The starting design was a 63-residue minibinder modelled against a serine/threonine protein phosphatase from Streptomyces. It lay with its β-sheet against a target helix, while its first strands and their connecting loop reached the target's own sheet and nearby loops.

Target sequence: MTVAASVAGAALYLDSDPGGRRRPGRRERIRDPVLLPLPVPEGFQLVTDETLGVSFPVPYGWKAGKRTAQPVTYTEETGLSELTIGVVGPAGSHPLAHFEDIEANTKTHYPGSHRRLWMQQTTFRGQPAAVWEFTFRGRARVFRAIDLGYSREGEREYDIYLSAPDFDGDAYRPTFDKVRDGFSADVS

Starting binder sequence: QYILHNIYKYDMGAYVIRVEDEDDDDDGIFYAVFWKDKNGKNQHKEFPTLEEAEEFIEKIKKQ

Computed backbone of the complex, before any changes:
């Protein structure tokens, strides 16, 4: 009964060999996930950055930000919500320790704006990770940010960071979840 | 009072915070670079544009 979770056509692929053919039903199942990347959610497009070696879903209509280095940014048309994908190396000892260092420096040097909601060590893609959710004060409104950082084999750290107006409740959390769930660092 | 916008991470543990000084009559936006020097001490420096902040990060990577 999950019409929104349809994998219809997203990864269509048909092997012309005698096996693996479509038969009945309106959704086609491909059994080899290598031939079908993870389904791109409705309303999202897959972005691939070969320089950073990553791919991730981005909502339609979000525009690539101006940048001159490794962070990749996408901004909603109003300019109020922004996705940032980061790839850094070498990784620190722990993604959590890196977040705590950033938070401490922010509070020391720019007090009065930042408030932690929660920060937790976790795992992502089988790797050490941390999630940091916090608010910060913008000129006209408070913003909420969610940052998932994970360390791949201790060599590179990846960040999935989304900021959005806080007063919209958790409306952008589903966007973060979809970006996170479709994120890949295995772009060849 | 300061308004924080985004955090951008860079190699070798460096990062940039986009900051706005609400009390500044101009737009008040600047980019604070944080890094650890070769003695492991926290350092920071502020730049008016992201491009200048990124150029500085490249400079300190090269020593």
């Amino acid at each position: 009964m999950t019409v929104a979770a349809s994998v219809a056509g997203a990864a269509l692929y048909l092997d012309s060999d005698p096996g693996g053919r479509r038969r009945p039903g309106r959704r086609e199942r491909i059994r080899d996930p290598v031939l079908l990347p993870l389904p791109v959610p409705e309303g999202f497009q897959l972005v691939t950055d070969e320089t950073l070696g990553v791919s991730f879903p981005v909502p339609y209509g979000w525009k690539a930000g101006k940048r001159t280095a490794q962070p990749v940014t996408y901004t909603e048309e109003t300019g109020l919500s922004e996705l940032t994908i980061g790839v850094v190396g070498p990784a620190g000892s722990h993604p959590l320790a890196h977040f705590e260092d950033i938070e401490a420096n922010t509070k020391t040097h720019y007090p009065g704006s930042h408030r932690r909601l929660w920060m937790q060590q976790t795992t992502f893609r089988g790797q050490p990770a941390a999630v940091w959710e916090f608010t910060f004060r913008g000129r006209a409104r408070v913003f909420r940010a969610i940052d998932l950082g994970y360390s791949r084999e201790g060599e590179r750290e990846y960040d999935i960071y989304l900021s959005a107006p806080d007063f919209d409740g958790d409306a952008y959390r589903p966007t973060f979840d979809k970006v996170r769930d479709g994120f890949s660092a295995d772009v060849s | 009072q300061y308004i924080l916008h985004n955090i951008y991470k860079y190699d070798m543990g460096a990062y940039v915070i986009r900051v706005e000084d609400e009390d500044d009559d101009d737009d008040g936006i600047f980019y604070a670079v944080f890094w650890k020097d070769k003695n492991g001490k926290n350092q920071h420096k502020e730049f008016p544009t992201l491009e200048e902040a990124e150029e500085f990060i490249e400079k300190i990577k090269k020593q």

Binder residues Val19, Phe30, Ala32 and Phe34 gathered around the target's Tyr110, and binder Ile7 rested against target Ile102 and Trp132. All structures and outcomes here came from computation rather than measurement, and real binding may differ. Each mutant was compared with the reference, the best design up to that point, and every edit was in the binder.

## Mutant 1: Tyr2→Phe and Leu4→Asp

Tyr2→Phe with Leu4→Asp was predicted to be neutral. In the first strand, Tyr2 had lain against target Tyr110, with a backbone hydrogen bond to Ser113, whereas Phe2 met Arg137 and Gly138. Leu4 had nestled among the target's Thr106, Tyr110, Ser113 and Phe136, but Asp4 only grazed the surface. New hydrogen bonds from binder Asn6 and Tyr8 may have offset the lost packing. The reference was unchanged.

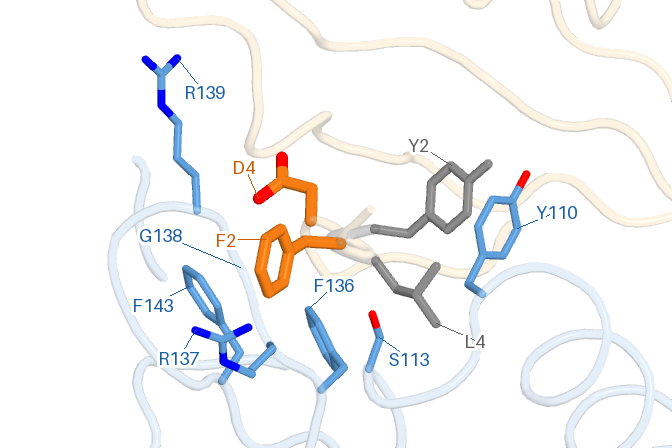
Tyr2→Phe and Leu4→Asp near target Tyr110, Phe136 and Arg137, with old side chains gray, new ones orange and target residues blue. Each close-up shows one of several predicted models, with close polar atoms joined by dashes; a bond that most other predictions lack is treated as absent in the text.

## Mutant 2: Leu4→Met and His5→Ser

Leu4→Met with His5→Ser was expected to help. Met4 kept the contact with target Thr106 and reached Phe134. In the following loop, Ser5 preserved the backbone hydrogen bond to target Tyr161 and added packing against Phe136. A flexible hydrophobic chain beside a smaller neighbour may have fitted this aromatic patch better, though neither edit was tested alone. This mutant became the reference.

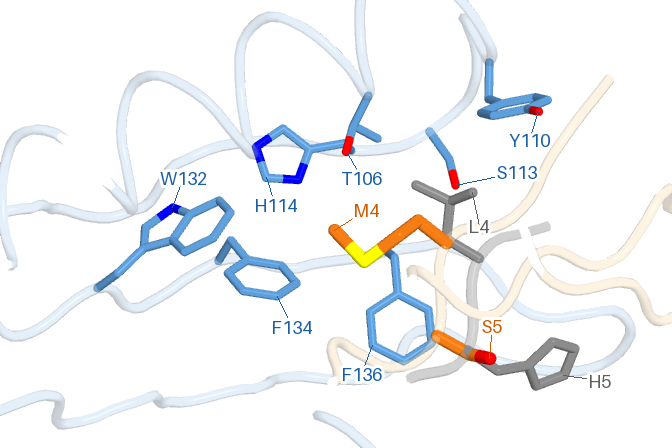
Leu4→Met and His5→Ser beside target Thr106, Phe134 and Phe136.

## Mutant 3: Ile3→Leu and Glu20→Asp

Together, Ile3→Leu and Glu20→Asp left predicted binding about the same. Ile3 had touched the target's Phe136, Arg137 and Gly138, and Leu3 covered Arg137 through Arg139. Asp20, in the third strand, retained the salt bridge to target Arg139. Both edits conserved side-chain chemistry, which probably explained the tie. Neither was kept.

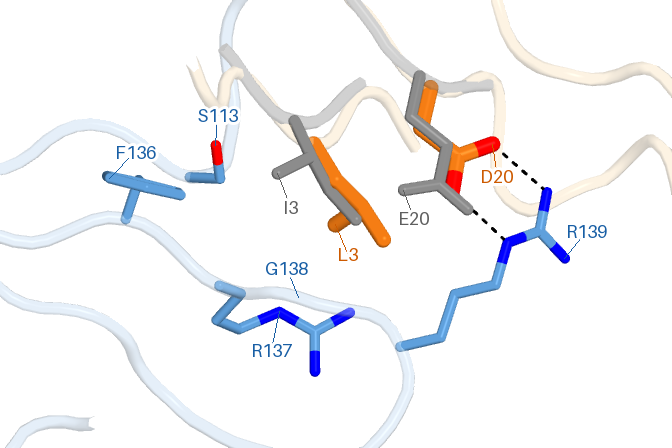
Ile3→Leu and Glu20→Asp by the target segment from Phe136 to Arg139.

## Mutant 4: Tyr8→Arg and Asp11→Ile

The mutant carrying Tyr8→Arg and Asp11→Ile underperformed in silico. In the second strand, the ring of Tyr8 had rested on target Pro71, while Arg8 found no stable partner. Ile11 could not reproduce the hydrogen bond from Asp11 to the backbone of target Gly89. The binder shifted its pose, suggesting that one or both original residues helped position it. The edits were dropped.

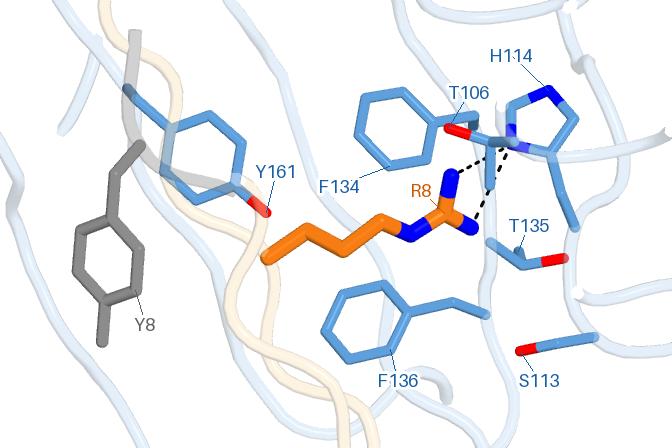
Tyr8→Arg with the old binder laid onto the new pose, showing target Phe134, Phe136 and Tyr161.

## Mutant 5: Gly13→Glu

Gly13→Glu was predicted to impair binding. Gly13, in the third strand, had just brushed target His98. The glutamate made no lasting contact, and binder Asp11 lost its hydrogen bond to target Gly89. Glycine permits backbone angles that other residues disfavor, so replacing it may have strained the adjoining turn. It stayed in the reference.

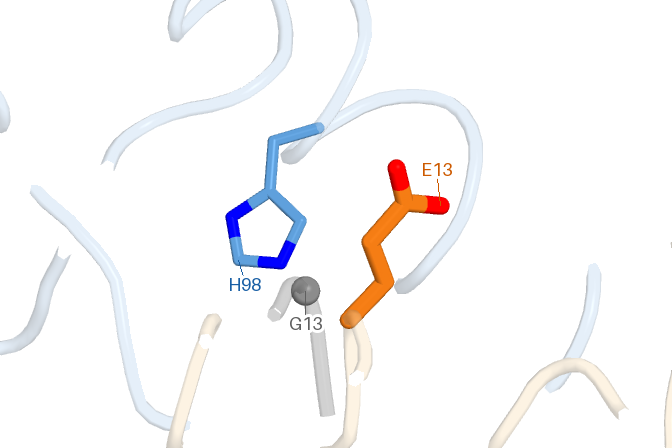
Gly13→Glu near target His98.

## Mutant 6: Gln1→Lys and Ile3→Phe

With Gln1→Lys and Ile3→Phe, the binder was more likely to bind, by the model. The terminal Gln1 had scarcely reached target Pro111, whereas Lys1 lay against Gly112. Phe3 met the same target residues as Ile3, from Phe136 to Gly138, perhaps covering them more fully with its broad ring. The gain came despite the loss of the salt bridge from binder Glu20 to target Arg139, and could not be assigned to either edit. Both were carried forward.

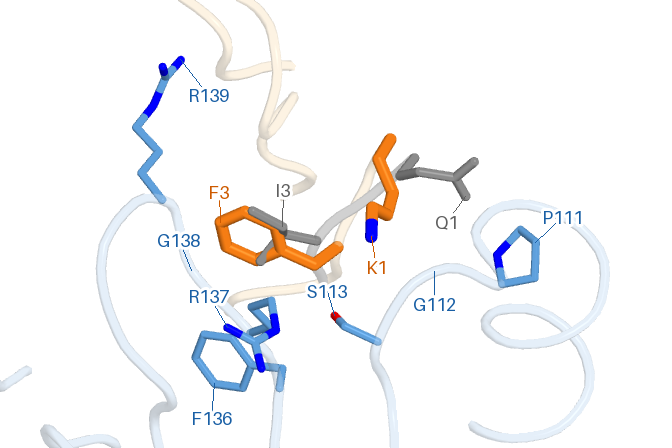
Gln1→Lys and Ile3→Phe near target Pro111, Gly112 and Phe136 to Arg139.

## Mutant 7: Lys9→Gln

Lys9→Gln was predicted to be beneficial. In the second strand, Lys9 had formed salt bridges with target Glu157 and Asp159 while lying against Val88, His98 and Phe99. Gln9 stayed in contact with Asp159 and made a hydrogen bond to Asp147. Burying a charge costs hydration, so a neutral amide may have suited this partly nonpolar site better, even without the salt bridges. This mutant became the reference.

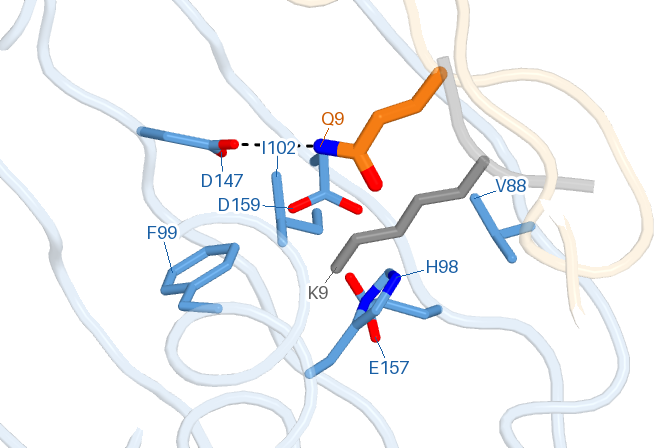
Lys9→Gln among target His98, Phe99, Asp147, Glu157 and Asp159.

## Mutant 8: Tyr10→Asp and Tyr15→Arg

Tyr10→Asp with Tyr15→Arg was predicted to be strongly deleterious. Tyr10 had covered target Gln70 and Pro71, while Tyr15 had leaned on Ile102 in the target helix and hydrogen-bonded to Asn105. The model could not place the mutant reliably, so its contacts were unknown. Trading these rings for charged groups plausibly removed important packing, and the reference stood.

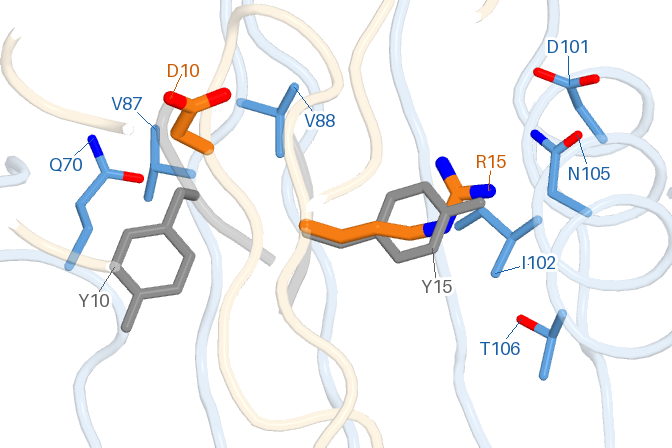
Tyr10→Asp and Tyr15→Arg laid onto the earlier design's pose, near target Gln70, Ile102 and Asn105.

## Mutant 9: Tyr15→Met and Asn42→Tyr

Tyr15→Met with Asn42→Tyr was expected to hurt badly. Met15 still touched target Ile102 but lost the hydrogen bond to Asn105. In the fifth strand, Asn42 had hydrogen-bonded to target Asp101 and Asn105, whereas Tyr42 merely lay against them. Binder Lys36 also lost its salt bridge to Asp101. Packing alone apparently could not replace this polar network, and neither edit was retained.

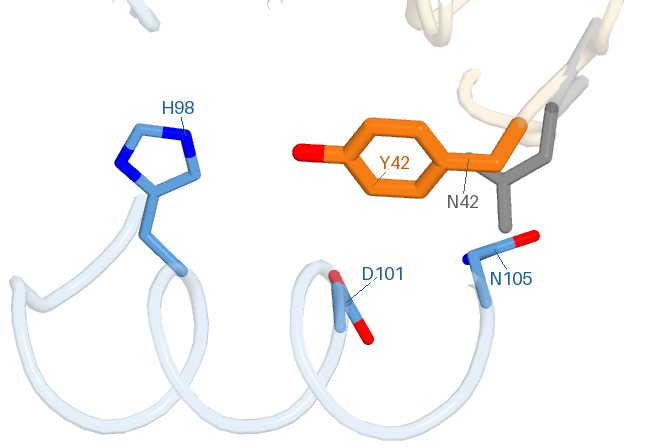
Asn42→Tyr beside target His98, Asp101 and Asn105.

## Mutant 10: Lys1→Tyr

Lys1→Tyr made the binder much less likely to bind, by the model. Lys1 had sat close to the like charge of target Arg137, and Tyr1 made only glancing contact with that residue. Removing a repulsion would ordinarily be favorable, so the contacts did not explain the result. Lysine was kept.

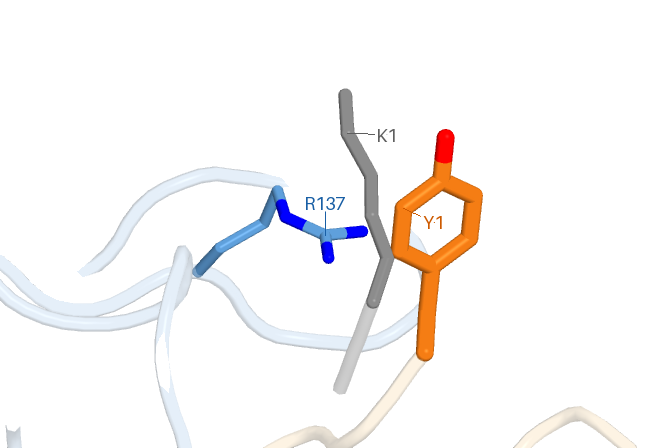
Lys1→Tyr next to target Arg137.

## Mutant 11: Asn6→Ile and Ile17→Asn

The pair Asn6→Ile and Ile17→Asn underperformed by a wide margin in silico. From its loop, Asn6 had hydrogen-bonded to Glu82, Tyr161 and Ser163 on the target's sheet, which a hydrocarbon side chain could not do. Binder Ile7 also lost its backbone bond to Tyr161. In the third strand, Asn17 replaced packing on target Thr106 with a hydrogen bond. The disrupted loop network seemed the likelier cause, but the edits were not separated. Both were discarded.

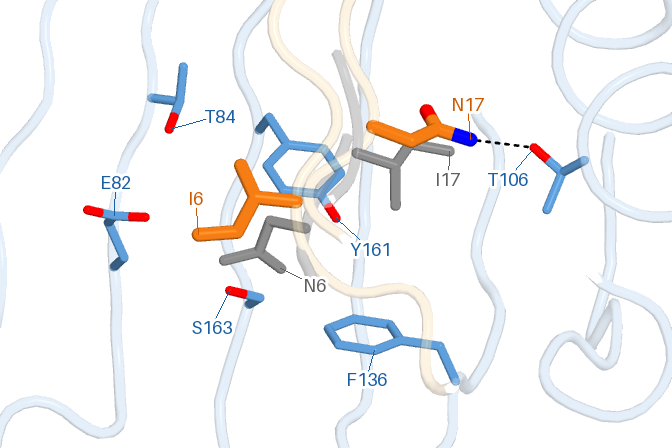
Asn6→Ile and Ile17→Asn with target Glu82, Thr106, Tyr161 and Ser163.

## Mutant 12: Phe3→His

Phe3→His was predicted to impair binding severely. Phe3 had spread across target Arg137, Gly138 and Arg139. His3 packed only on Arg137, hydrogen-bonding to its backbone and to Ser113. Meanwhile, binder Met4 lost its backbone-to-backbone bond with Arg137. A polar ring may have drawn the first strand out of position, and phenylalanine remained.

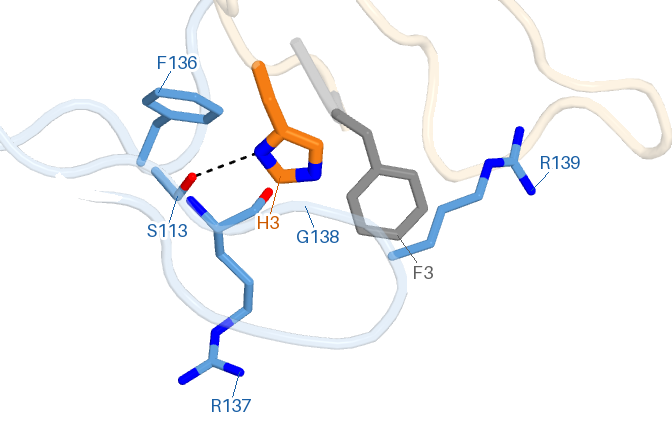
Phe3→His between target Ser113 and the Phe136 to Arg139 segment.

## Mutant 13: Phe3→Glu and Glu54→Gln

A large loss of predicted binding followed Phe3→Glu with Glu54→Gln. Glu3 turned toward target Gly112 and Ser113, hydrogen-bonding to the serine, and binder Met4 again lost its backbone bond to Arg137. In the binder's helix, Gln54 gained a hydrogen bond to target Thr68, which Glu54 had hardly reached. The resemblance to His3 suggested that polarity at position 3 was the problem. The reference was retained.

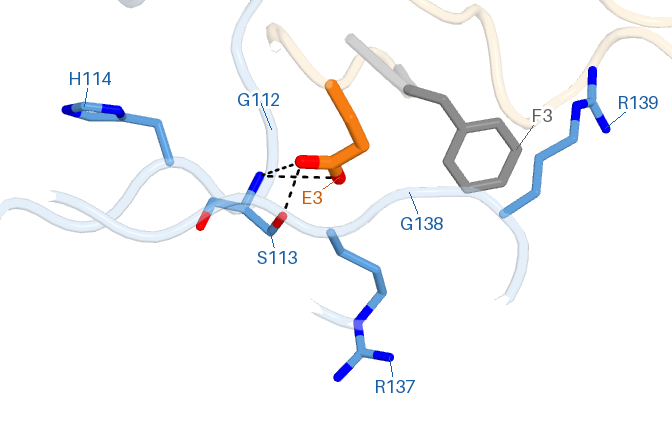
Phe3→Glu near target Gly112, Ser113 and Arg137.

## Mutant 14: Tyr8→Ile and Glu22→Asp

Tyr8→Ile with Glu22→Asp was expected to hurt substantially. Ile8 still touched target Pro71 but lacked the hydroxyl for tyrosine's hydrogen bond to Glu82. In the loop after the third strand, Asp22 lost the salt bridge that Glu22 had made to target Arg137, probably because it was too short. Either loss could have mattered, and neither edit was kept.

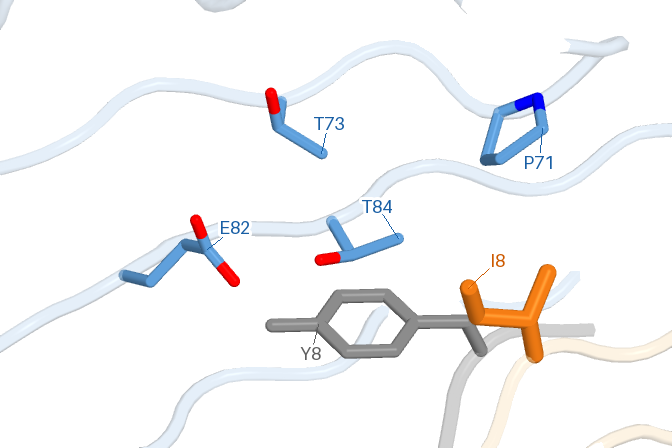
Tyr8→Ile near target Pro71, Glu82 and Thr84.

## Mutant 15: Tyr2→Pro

Tyr2→Pro was predicted to be highly deleterious. Tyr2 had lain against target Tyr110 and Pro111, which Pro2 only skimmed, and binder Phe3 lost contact with target Arg139. Proline removed the aromatic ring and restricted the backbone, perhaps distorting the first strand. The edit was not adopted.

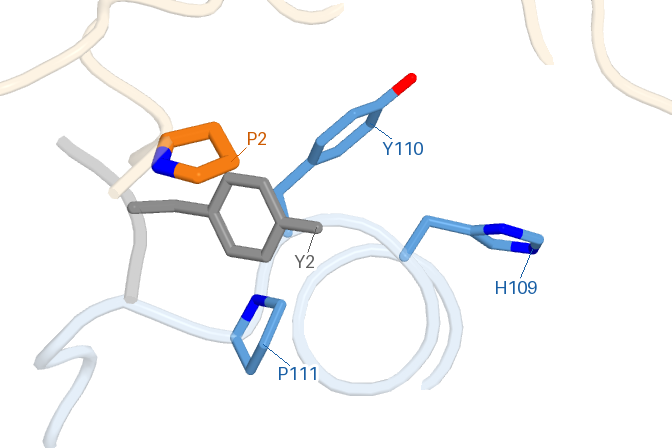
Tyr2→Pro beside target His109, Tyr110 and Pro111.

## What the target favored

The best design overall was mutant 7, carrying Gln1→Lys, Ile3→Phe, Leu4→Met, His5→Ser and Lys9→Gln. It far outperformed the starting design in silico, with a confidently predicted interface.

Final binder sequence: KYFMSNIYQYDMGAYVIRVEDEDDDDDGIFYAVFWKDKNGKNQHKEFPTLEEAEEFIEKIKKQ

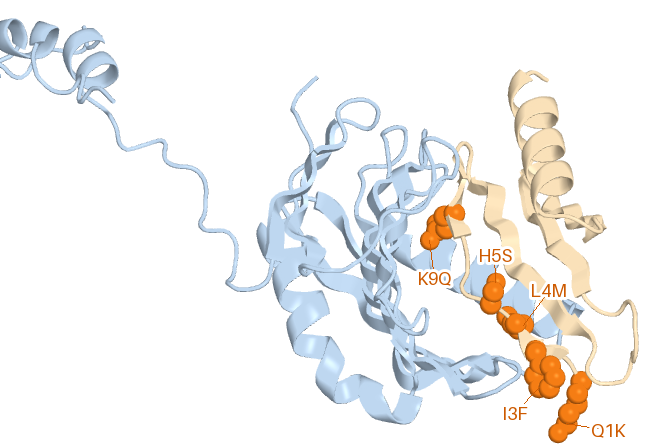
The final complex, with the target pale blue, the binder pale orange and side chains that differ from the start as orange spheres.

At the binder's N-terminus, the predictions favored lysine over tyrosine at position 1, an aromatic residue at 2 and a hydrophobic one at 3, where phenylalanine covered the target's Arg137 to Arg139 loop. Met4 and Ser5 were favored as a pair, and glutamine was preferred to lysine at 9.

Binder Asn6, Tyr8 and Asp11 supplied hydrogen bonds around the target's sheet, with Ile7 and Tyr10 adding packing. Against the target helix, the predictions favored keeping Tyr15, Lys36 and Asn42 near Asp101 and Asn105, and Ile17 on Thr106. Binder Glu20 and Glu22 paired with the loop's arginines. Evidence for most of these positions came from paired edits, and Ile7, Lys36 and the hydrophobic cluster around target Tyr110 were never varied.

The predictions argued against proline at 2, polar side chains at 3, glutamate in place of Gly13, and exchanges that kept packing but gave up an established network of hydrogen bonds.